Problems in Antibody Design: Binding the RelE Toxin

The target is the addiction module toxin RelE from Gammaproteobacteria, a member of a toxin family known for cutting messenger RNA on the ribosome. The binder is an antibody Fv, with heavy-chain residues marked H: and light-chain residues L:, numbered sequentially along each chain as shown.

Target sequence: MQALVPIGTFEAKARKLLGADGFDNMLDHLARAPKSGRIIKGTGGLRKVRIARPGQGKSGGTRVIYYYHNEDKPILLLLIYAKADRENLTDAQRAQLKKHVDAIIDEFG

Starting design: VH: EVKLDETGGGLVQPGRPMKLSCVASGFDWEATFFNWVRQSPEKGLEWVAQIFKILDGVETYYSDSVKGRFTISRDDSKSSVYLQMNNLRVEDMGIYYCTGKYLRYEYWGQGTSVTVSS VL: DVVMTQTPLSLPVSLGDQASISCRSSQSVVKFFGTTALRWYLQKPGQSPKVLIYKASNRASGVPDRFSGSGSGTDFTLKISRVEAEDLGVYFCSQNLNGRTTFGGGTKLEIK

Here is the predicted structure of the unmutated complex.
């Protein structure tokens, strides 16, 4: 059965940004619609999805970066951040994330 | 040439701190998983701690035997990994290796000896 | 934690003999994505461990083809087809199912 696997400090950060209910809702959303995030070009298949924070307007939302391979494999949850805390990824950052995807799958997948 | 060079070991009394350093060269510094592994006659090889990055975020993991006492860290400008060991116990004694792993590649340093004795 | 059990603890051989070392894990070490998280190392006297085999059966770069790894699930074997003097030392297996590496207790390969 497909599972969601937080990597590193993802769960702690997500609980801080989203709260307990928001974290559970994010997990349910990704489990039901794993392809809802847009593929991040040049990263080897990472996806980014917008997740609203409870009690925040549109500008207070978060972004979740995750890896989805197919319905038979776990979804790897890599990063969560508030929109205000991070600019768009550069081409260099995308290339580095591609290396991270391969290494993360090797280590944790 | 891939190289890991550990320093900082020596003799320390129980309850005291010690800091180990590991200088890494020849790695893809951003994508490599770095670990400390220790070796003793009594317990053999034991994984101690891991540090890696996802973009600019630093992630760490610890074995239960050292959690709360040891801190793994990195200094990207010096290509260095550290292990701060607080409240050392006799059971922490051994040779401490720094390792670097990226996909199929895994390299070990030569180790630095930590002796915990009163 | 996943417990790794190696047998034998000591393996005396003559040069040119075949050697076989067993490693058993307390649970499957097959990762979610289907790879087997099993490595073999050789630690020669006075040296640090070096990787011989990764993913149970793949030789690391520079490792001679007289070394072979096999097995799946919980039962793994390292074979050396013709032991040479440079092969002497302690062999370890390890698992890394989810980033929490554990090691076997070691098998000392020595001249009888």
């Amino acid at each position: 059965m497909q599972a969601l696997v937080p990597i590193g400090t993802f769960e702690a950060k997500a609980r801080k940004l989203l709260g307990a209910d928001g974290f559970d809702n994010m997990l349910d959303h990704l489990a039901r619609a794993p392809k809802s995030g847009r593929i991040i070009k040049g990263t080897g298949g990472l996806r980014k999805v917008r997740i609203a924070r409870p009690g925040q307007g549109k500008s207070g939302g978060t972004r979740v970066i995750y890896y989805y391979h197919n319905e038979d494999k776990p979804i790897l949850l890599l990063l969560i951040y508030a929109k205000a805390d991070r600019e768009n990824l550069t081409d260099a950052q995308r290339a580095q994330l591609k290396k991270h995807v391969d290494a993360i799958i090797d280590e944790f997948g | 040439e891939v190289k890991l060079d550990e320093t900082g070991g020596g003799l320390v009394q129980p309850g005291r701190p010690m800091k180990l350093s590991c200088v890494a060269s020849g790695f893809d510094w951003e994508a490599t998983f770095f670990n400390w592994v220790r070796q003793s006659p009594e317990k053999g090889l034991e994984w101690v701690a891991q540090i890696f990055k996802i973009l600019d975020g630093v992630e760490t993991y610890y074995s239960d035997s050292v959690k709360g006492r040891f801190t793994i860290s990195r200094d990207d400008s010096k290509s260095s990994v550290y292990l701060q060991m607080n409240n050392l116990r006799v059971e922490d004694m051994g040779i401490y290796y720094c390792t670097g792993k990226y996909l199929r590649y895994e390299y070990w340093g030569q180790g630095t000896s930590v002796t915990v004795s009163s | 934690d996943v417990v790794m059990t190696q047998t034998p603890l000591s393996l005396p051989v003559s040069l040119g003999d075949q050697a076989s070392i067993s490693c058993r894990s307390s649970q499957s070490v097959v990762k979610f994505f289907g790879t087997t998280a099993l490595r073999w190392y050789l630690q020669k006297p006075g040296q640090s461990p070096k990787v011989l085999i990764y993913k149970a059966s793949n030789r690391a770069s520079g490792v001679p083809d007289r070394f072979s790894g096999s097995g799946s699930g919980t039962d793994f074997t390292l074979k050396i087809s013709r032991v040479e003097a440079e092969d002497l030392g302690v062999y370890f297996c390890s698992q890394n199912l989810n980033g929490r590496t554990t090691f076997g207790g070691g098998t000392k390969l020595e001249i009888k």

The starting design sits on the toxin's C-terminal helix and the strands and loops beside it. H:Asp28 faces target Lys99, while H:Phe33 lies over Ala103, Ile104, Glu107 and Phe108. H:Phe52, H:Ile54 and H:Leu55 cover greasy ground including Ile7, Leu79 and Leu97. H:Lys101 pairs with the acidic Asp106 and Glu107, and L:Phe32 and L:Phe33 close around the chain end at Gly109.

All structures and outcomes here, whether gains, losses or ties, are computed, not measured, and real binding is unknown. Each candidate is compared with the parent, meaning the best design so far, and replaces it only if predicted better.

1. When you have a moment, how does the H:Phe33→Leu + H:Leu103→Ala candidate compare with the parent in affinity for the target? H:Phe33 packs on Ala103, Ile104, Glu107 and Phe108 of the toxin, and H:Leu103 on Asp102 and Asp106.
Result: It is predicted to fall short, so the parent stays. H:Leu33 keeps only Glu107, H:Ala103 just grazes Asp106, and neighbouring H:Tyr102 loses Ala103. Two smaller side chains probably cover less surface, though the pair cannot be separated.

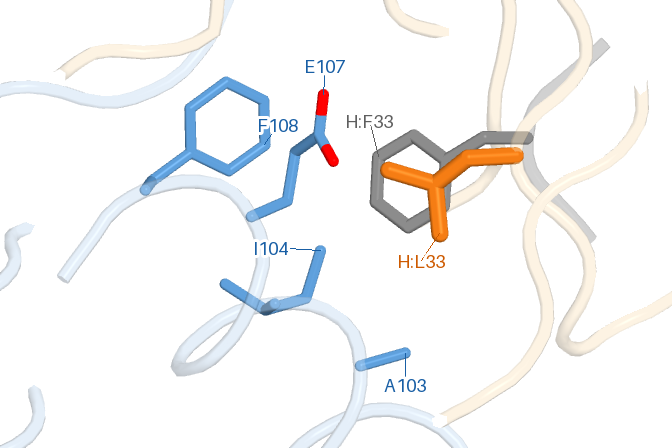
Close-up of H:Phe33→Leu with target Ala103, Ile104, Glu107 and Phe108; the old side chain is gray, the new one orange and the target's residues blue. The close-ups each come from a single predicted structure, whose polar contacts are dashed; the text follows the consensus of the predictions, so the two can differ.

2. Predict the outcome of L:Phe33→Thr + L:Asn96→Glu on complex formation. L:Phe33 fills a patch running from target Tyr67 and His69 to Ile105 and Gly109; L:Asn96 hydrogen-bonds to Glu107.
Result: Complex formation is predicted to be disfavoured, and the parent stays. L:Thr33 touches only Gly109, and L:Glu96 lies near Glu107. Repulsion between those two negative charges may contribute.

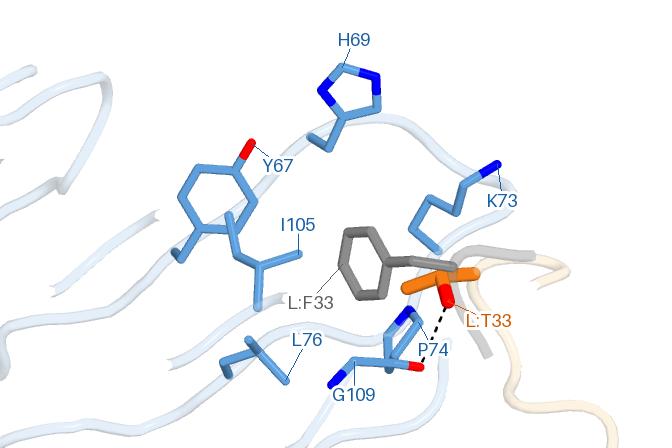
Close-up of L:Phe33→Thr with target residues including Tyr67, Lys73, Leu76 and Ile105.

3. Is binding enhanced by the L:Phe32→Leu candidate? L:Phe32 packs on target Pro74 and pairs backbone to backbone with Gly109.
Result: No, it is predicted to be essentially unaltered; the parent stays. L:Leu32 loses the Gly109 pairing but still packs on Pro74 and reaches Val5. Leucine is probably greasy enough for this spot without an aromatic ring.

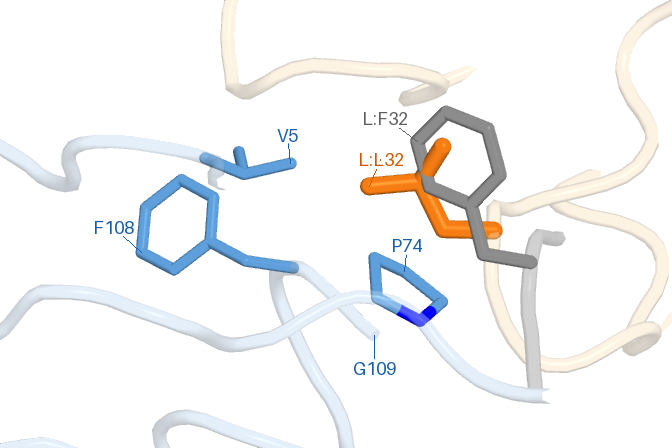
Close-up of L:Phe32→Leu with target Val5, Pro74, Phe108 and Gly109.

4. How does the H:Ile54→Met + L:Phe33→Asp candidate compare with the parent in affinity? H:Ile54 packs on target Leu79 and Ile104, and L:Phe33 fills the patch described in question 2.
Result: It is predicted to fall short of the parent, which is kept. H:Met54 holds its contacts and adds Leu78, whereas L:Asp33 only skims Lys73. A small charged side chain likely suits this largely nonpolar patch poorly, but the two substitutions were not tested apart.

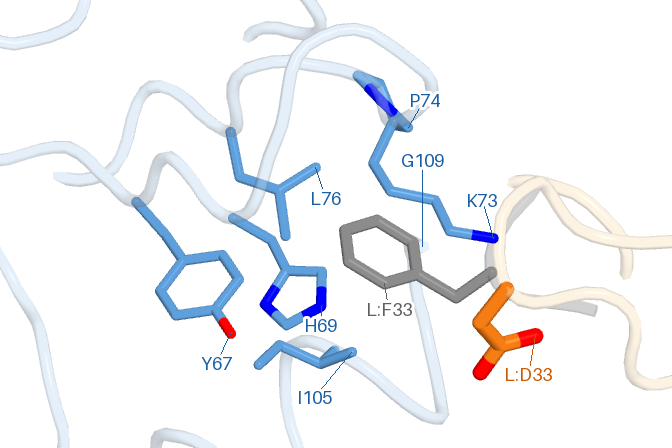
Close-up of L:Phe33→Asp with target residues including Tyr67, Lys73, Leu76 and Ile105.

5. Predict the outcome of H:Leu55→Ala + H:Asp56→Asn on complex formation. H:Leu55 packs on target Leu79, Gln93 and Leu97, with its backbone hydrogen-bonded to His100; H:Asp56 forms a salt bridge with Arg86.
Result: It is predicted to be disfavoured, and the parent stands. H:Ala55 makes only marginal contact, and H:Asn56 has no steady partner. The pair gives up both greasy bulk and a negative charge facing Arg86, and either loss could matter.

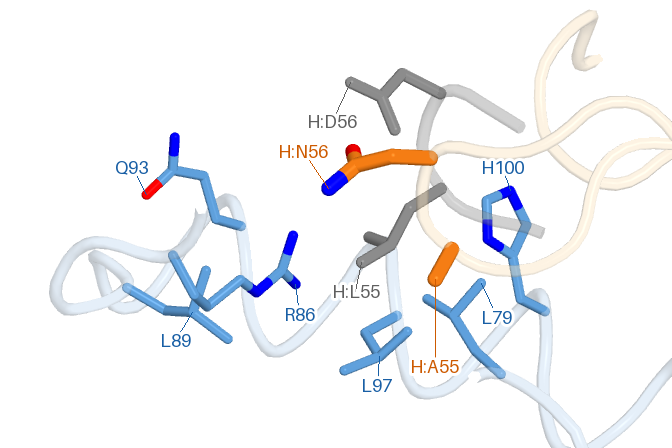
Close-up of H:Leu55→Ala + H:Asp56→Asn with target residues including Leu79, Arg86, Leu97 and His100.

6. Is binding enhanced by the H:Phe52→Met candidate? H:Phe52 packs on target Ile7 and Phe108.
Result: No, it is predicted to be greatly diminished, and the parent remains. H:Met52 keeps Phe108 but loses Ile7. The aromatic ring appears to matter here, although one lost contact hardly accounts for so large a drop.

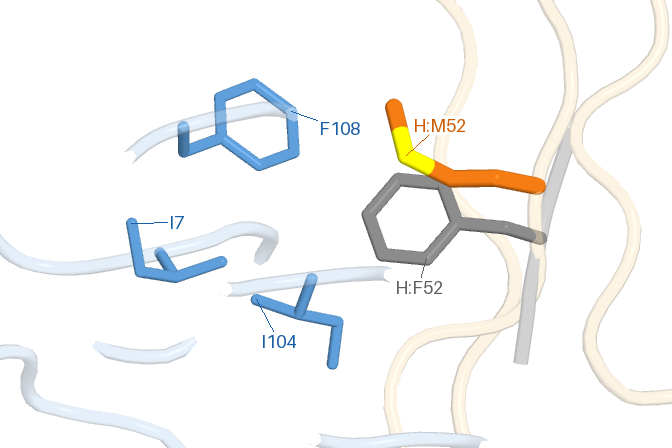
Close-up of H:Phe52→Met with target Ile7, Ile104 and Phe108.

7. How does the H:Phe33→Ile candidate compare with the parent in affinity? H:Phe33 still packs on target Ala103, Ile104, Glu107 and Phe108.
Result: It is predicted to outperform the parent and becomes the new one. H:Ile33 packs on just Ala103 and Glu107, while nearby H:Ala31 gains Lys99. The contacts do not clearly explain the gain.

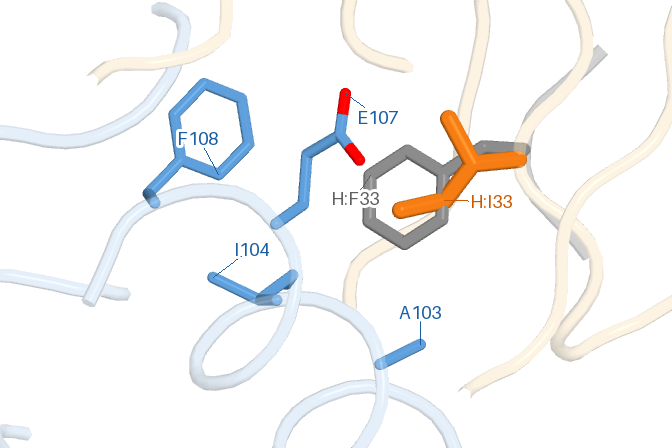
Close-up of H:Phe33→Ile with target Ala103, Ile104, Glu107 and Phe108.

8. Predict the outcome of L:Phe33→Thr + L:Asn98→Arg on complex formation. In this parent L:Phe33 packs on target Tyr67, Lys73, Leu76, Ile105 and Gly109; L:Asn98 grazes Glu107 and Phe108.
Result: Complex formation is predicted to be about unaffected, so the parent stays. L:Thr33 merely brushes Lys73 and Gly109, and L:Arg98 grazes the same residues as before. The contacts do not show why losing the ring costs so little here.

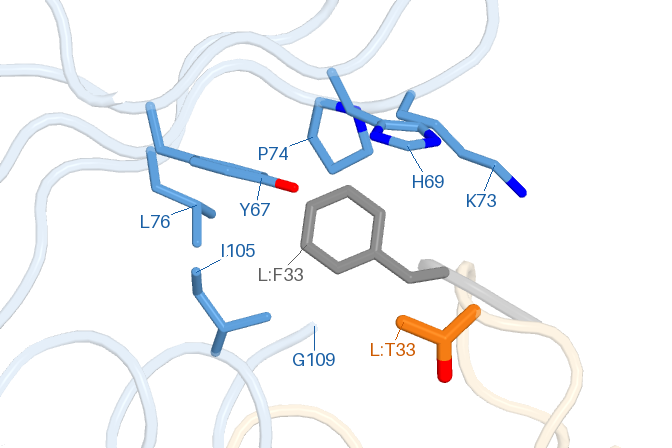
Close-up of L:Phe33→Thr with target residues including Tyr67, Lys73, Leu76 and Gly109.

9. Is binding enhanced by the H:Asp28→Glu + H:Ala31→Pro + L:Phe32→Leu candidate? H:Asp28 forms a salt bridge with target Lys99, H:Ala31 packs on that same lysine, and L:Phe32 packs on Val5 and Pro74.
Result: Yes, it is predicted to be enhanced, and this candidate is the new parent. H:Glu28 keeps the salt bridge and also packs on Lys99, H:Pro31 stays on Lys99, and L:Leu32 adds Gly109. Retaining a negative charge opposite Lys99 probably helps, but the gain belongs to the trio.

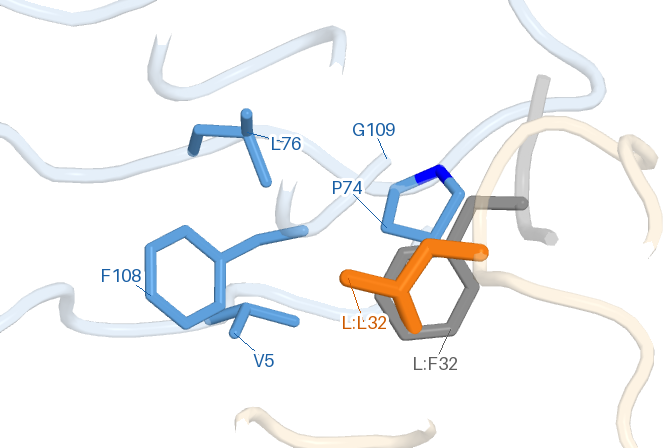
Close-up of L:Phe32→Leu with target residues including Val5, Pro74 and Gly109.

10. How does the L:Lys31→Met + L:Leu32→Asn candidate compare with the parent in affinity? The side chain of L:Lys31 hydrogen-bonds to the backbone of target Asp106 and Glu107; L:Leu32 packs on Val5, Pro74 and Gly109.
Result: It is predicted to match the parent closely, and the parent is retained. L:Met31 packs on Phe108 and Gly109, while L:Asn32 keeps only Pro74. New greasy contact at one position may offset what is lost at the other.

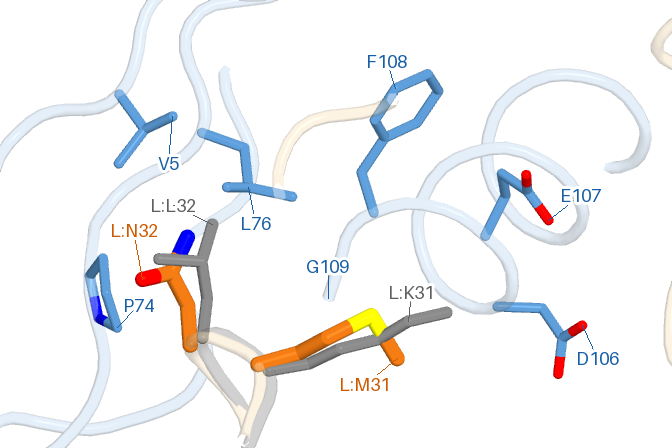
Close-up of L:Lys31→Met + L:Leu32→Asn with target residues including Val5, Pro74, Phe108 and Gly109.

11. Predict the outcome of H:Glu30→Ser + H:Arg104→Asp on complex formation. H:Glu30 hydrogen-bonds to and packs on target Gln96 and His100; H:Arg104 has no steady contact.
Result: It is predicted to be about unaffected, and the parent stays. H:Ser30 keeps both hydrogen bonds without the packing, and H:Asp104 comes near the like-charged Asp106. A small polar side chain seems sufficient at position 30.

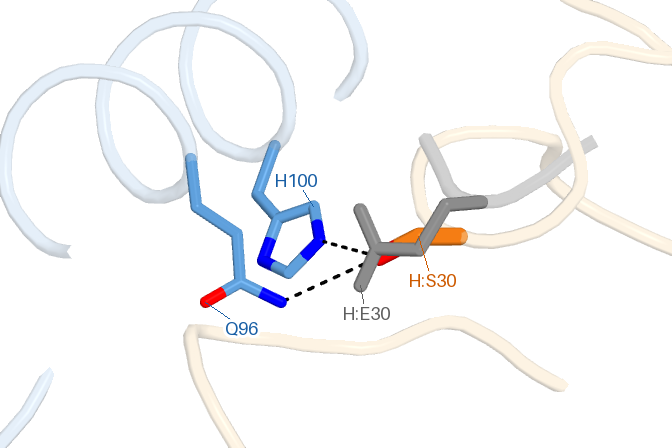
Close-up of H:Glu30→Ser with target Gln96 and His100.

12. Is binding enhanced by the H:Pro31→Glu + H:Lys101→Leu candidate? H:Pro31 packs on target Lys99, and H:Lys101 forms a salt bridge with Glu107.
Result: No, it is predicted to be greatly diminished; the parent stays. The model does not settle on a reliable binding arrangement, so there are no new contacts to interpret. Losing the positive charge that faces Glu107 is a plausible cause, but the pair leaves this open.

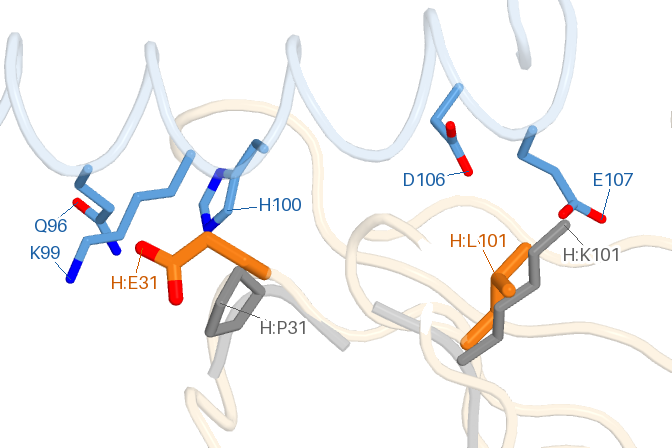
Close-up of H:Pro31→Glu + H:Lys101→Leu, laid onto the earlier design's pose, with target residues including Lys99, Asp106 and Glu107.

13. How does the H:Tyr102→Phe candidate compare with the parent in affinity? H:Tyr102 packs on target Lys99 and Ala103.
Result: It is predicted to fall short, leaving the parent in place. H:Phe102 holds Ala103 but loses Lys99. The only chemical difference is the hydroxyl, so its polarity probably matters here.

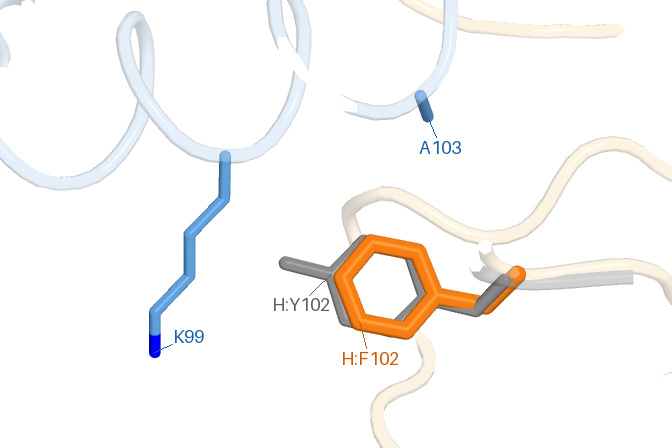
Close-up of H:Tyr102→Phe with target Lys99 and Ala103.

14. Predict the outcome of H:Glu30→Ser + H:Gly57→Asn on complex formation. H:Glu30 hydrogen-bonds to and packs on target Gln96 and His100; H:Gly57 has no steady contact.
Result: Complex formation is predicted to be favoured, and this candidate becomes the parent. H:Ser30 again keeps its hydrogen bonds, while H:Asn57 hydrogen-bonds to Lys13 and packs on Leu79. That new polar contact may help, though the pair was not split.

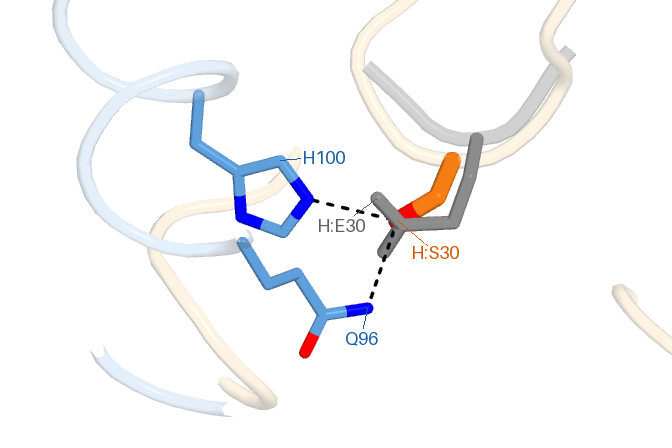
Close-up of H:Glu30→Ser with target Gln96 and His100.

15. Is binding enhanced by the H:Trp29→Phe + L:Asn96→Gly candidate? H:Trp29 has no steady contact, and L:Asn96 hydrogen-bonds to target Glu107.
Result: Yes, it is predicted to be enhanced, and this candidate is the new parent. H:Phe29 still touches nothing steadily, and L:Gly96 only grazes Glu107. The contacts do not explain the gain.

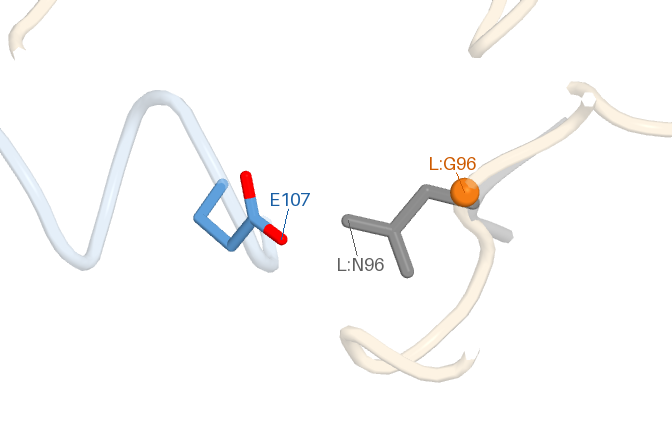
Close-up of L:Asn96→Gly with target Glu107.

16. How does the H:Leu103→Lys + L:Lys31→Gly + L:Thr35→Ser candidate compare with the parent in affinity? H:Leu103 packs on target Asp102, L:Lys31 hydrogen-bonds to the backbone of Asp106 and packs on Gly109, and L:Thr35 grazes Gly109.
Result: It is predicted to match the parent closely, so the parent stays. H:Lys103 and L:Gly31 make only glancing contact, while L:Ser35 pairs backbone to backbone with Gly109. Small gains and losses seem to balance.

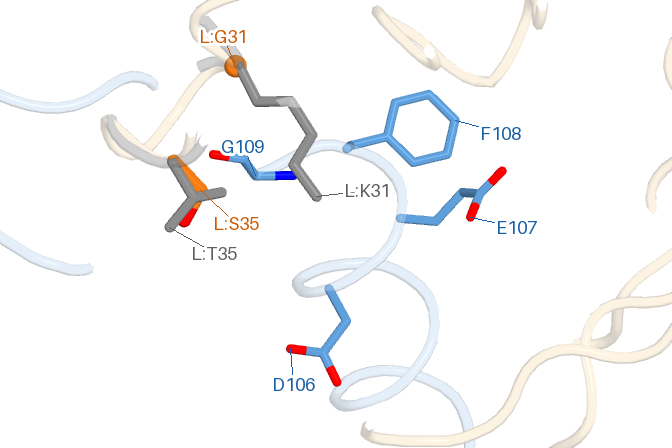
Close-up of L:Lys31→Gly + L:Thr35→Ser with target Asp106, Glu107, Phe108 and Gly109.

The overall best is therefore the candidate from question 15, predicted to be far better than the starting design.

Final design: VH: EVKLDETGGGLVQPGRPMKLSCVASGFEFSPTIFNWVRQSPEKGLEWVAQIFKILDNVETYYSDSVKGRFTISRDDSKSSVYLQMNNLRVEDMGIYYCTGKYLRYEYWGQGTSVTVSS VL: DVVMTQTPLSLPVSLGDQASISCRSSQSVVKLFGTTALRWYLQKPGQSPKVLIYKASNRASGVPDRFSGSGSGTDFTLKISRVEAEDLGVYFCSQGLNGRTTFGGGTKLEIK

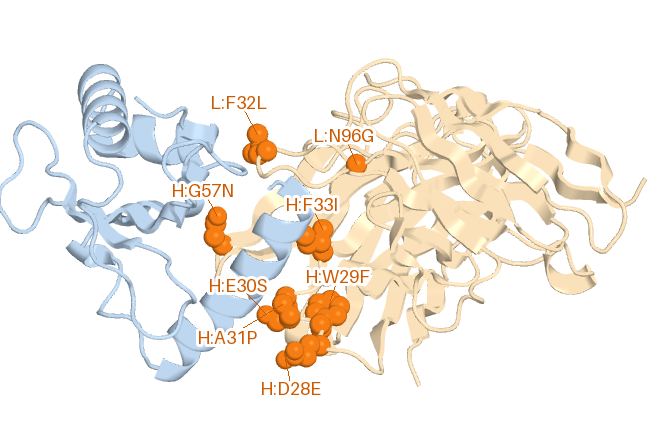
The whole final complex, with the target pale blue, the binder pale orange and the side chains that differ from the start shown as orange spheres.

What does this target want from a binder? The predictions favor an aromatic ring at H:52 against Ile7 and Phe108, and a tyrosine rather than phenylalanine at H:102; both were tested alone. At H:33, isoleucine is preferred to phenylalanine. Leucine failed there only alongside another substitution.

Charge should complement the toxin: negative at H:28 for Lys99 and at H:56 for Arg86, positive at H:101 for Glu107. The support is less direct, since these positions changed only in combinations. The same holds for greasy bulk at H:55, small polar serine at H:30, proline at H:31 and asparagine at H:57.

The light chain looks more forgiving. L:32 accepts leucine, and L:31 tolerates change in combinations. L:33 gives mixed results: losing its phenylalanine accompanied two losses and one tie. Glycine at L:96 is compatible with a gain, whereas glutamate there, close to Glu107, is best avoided.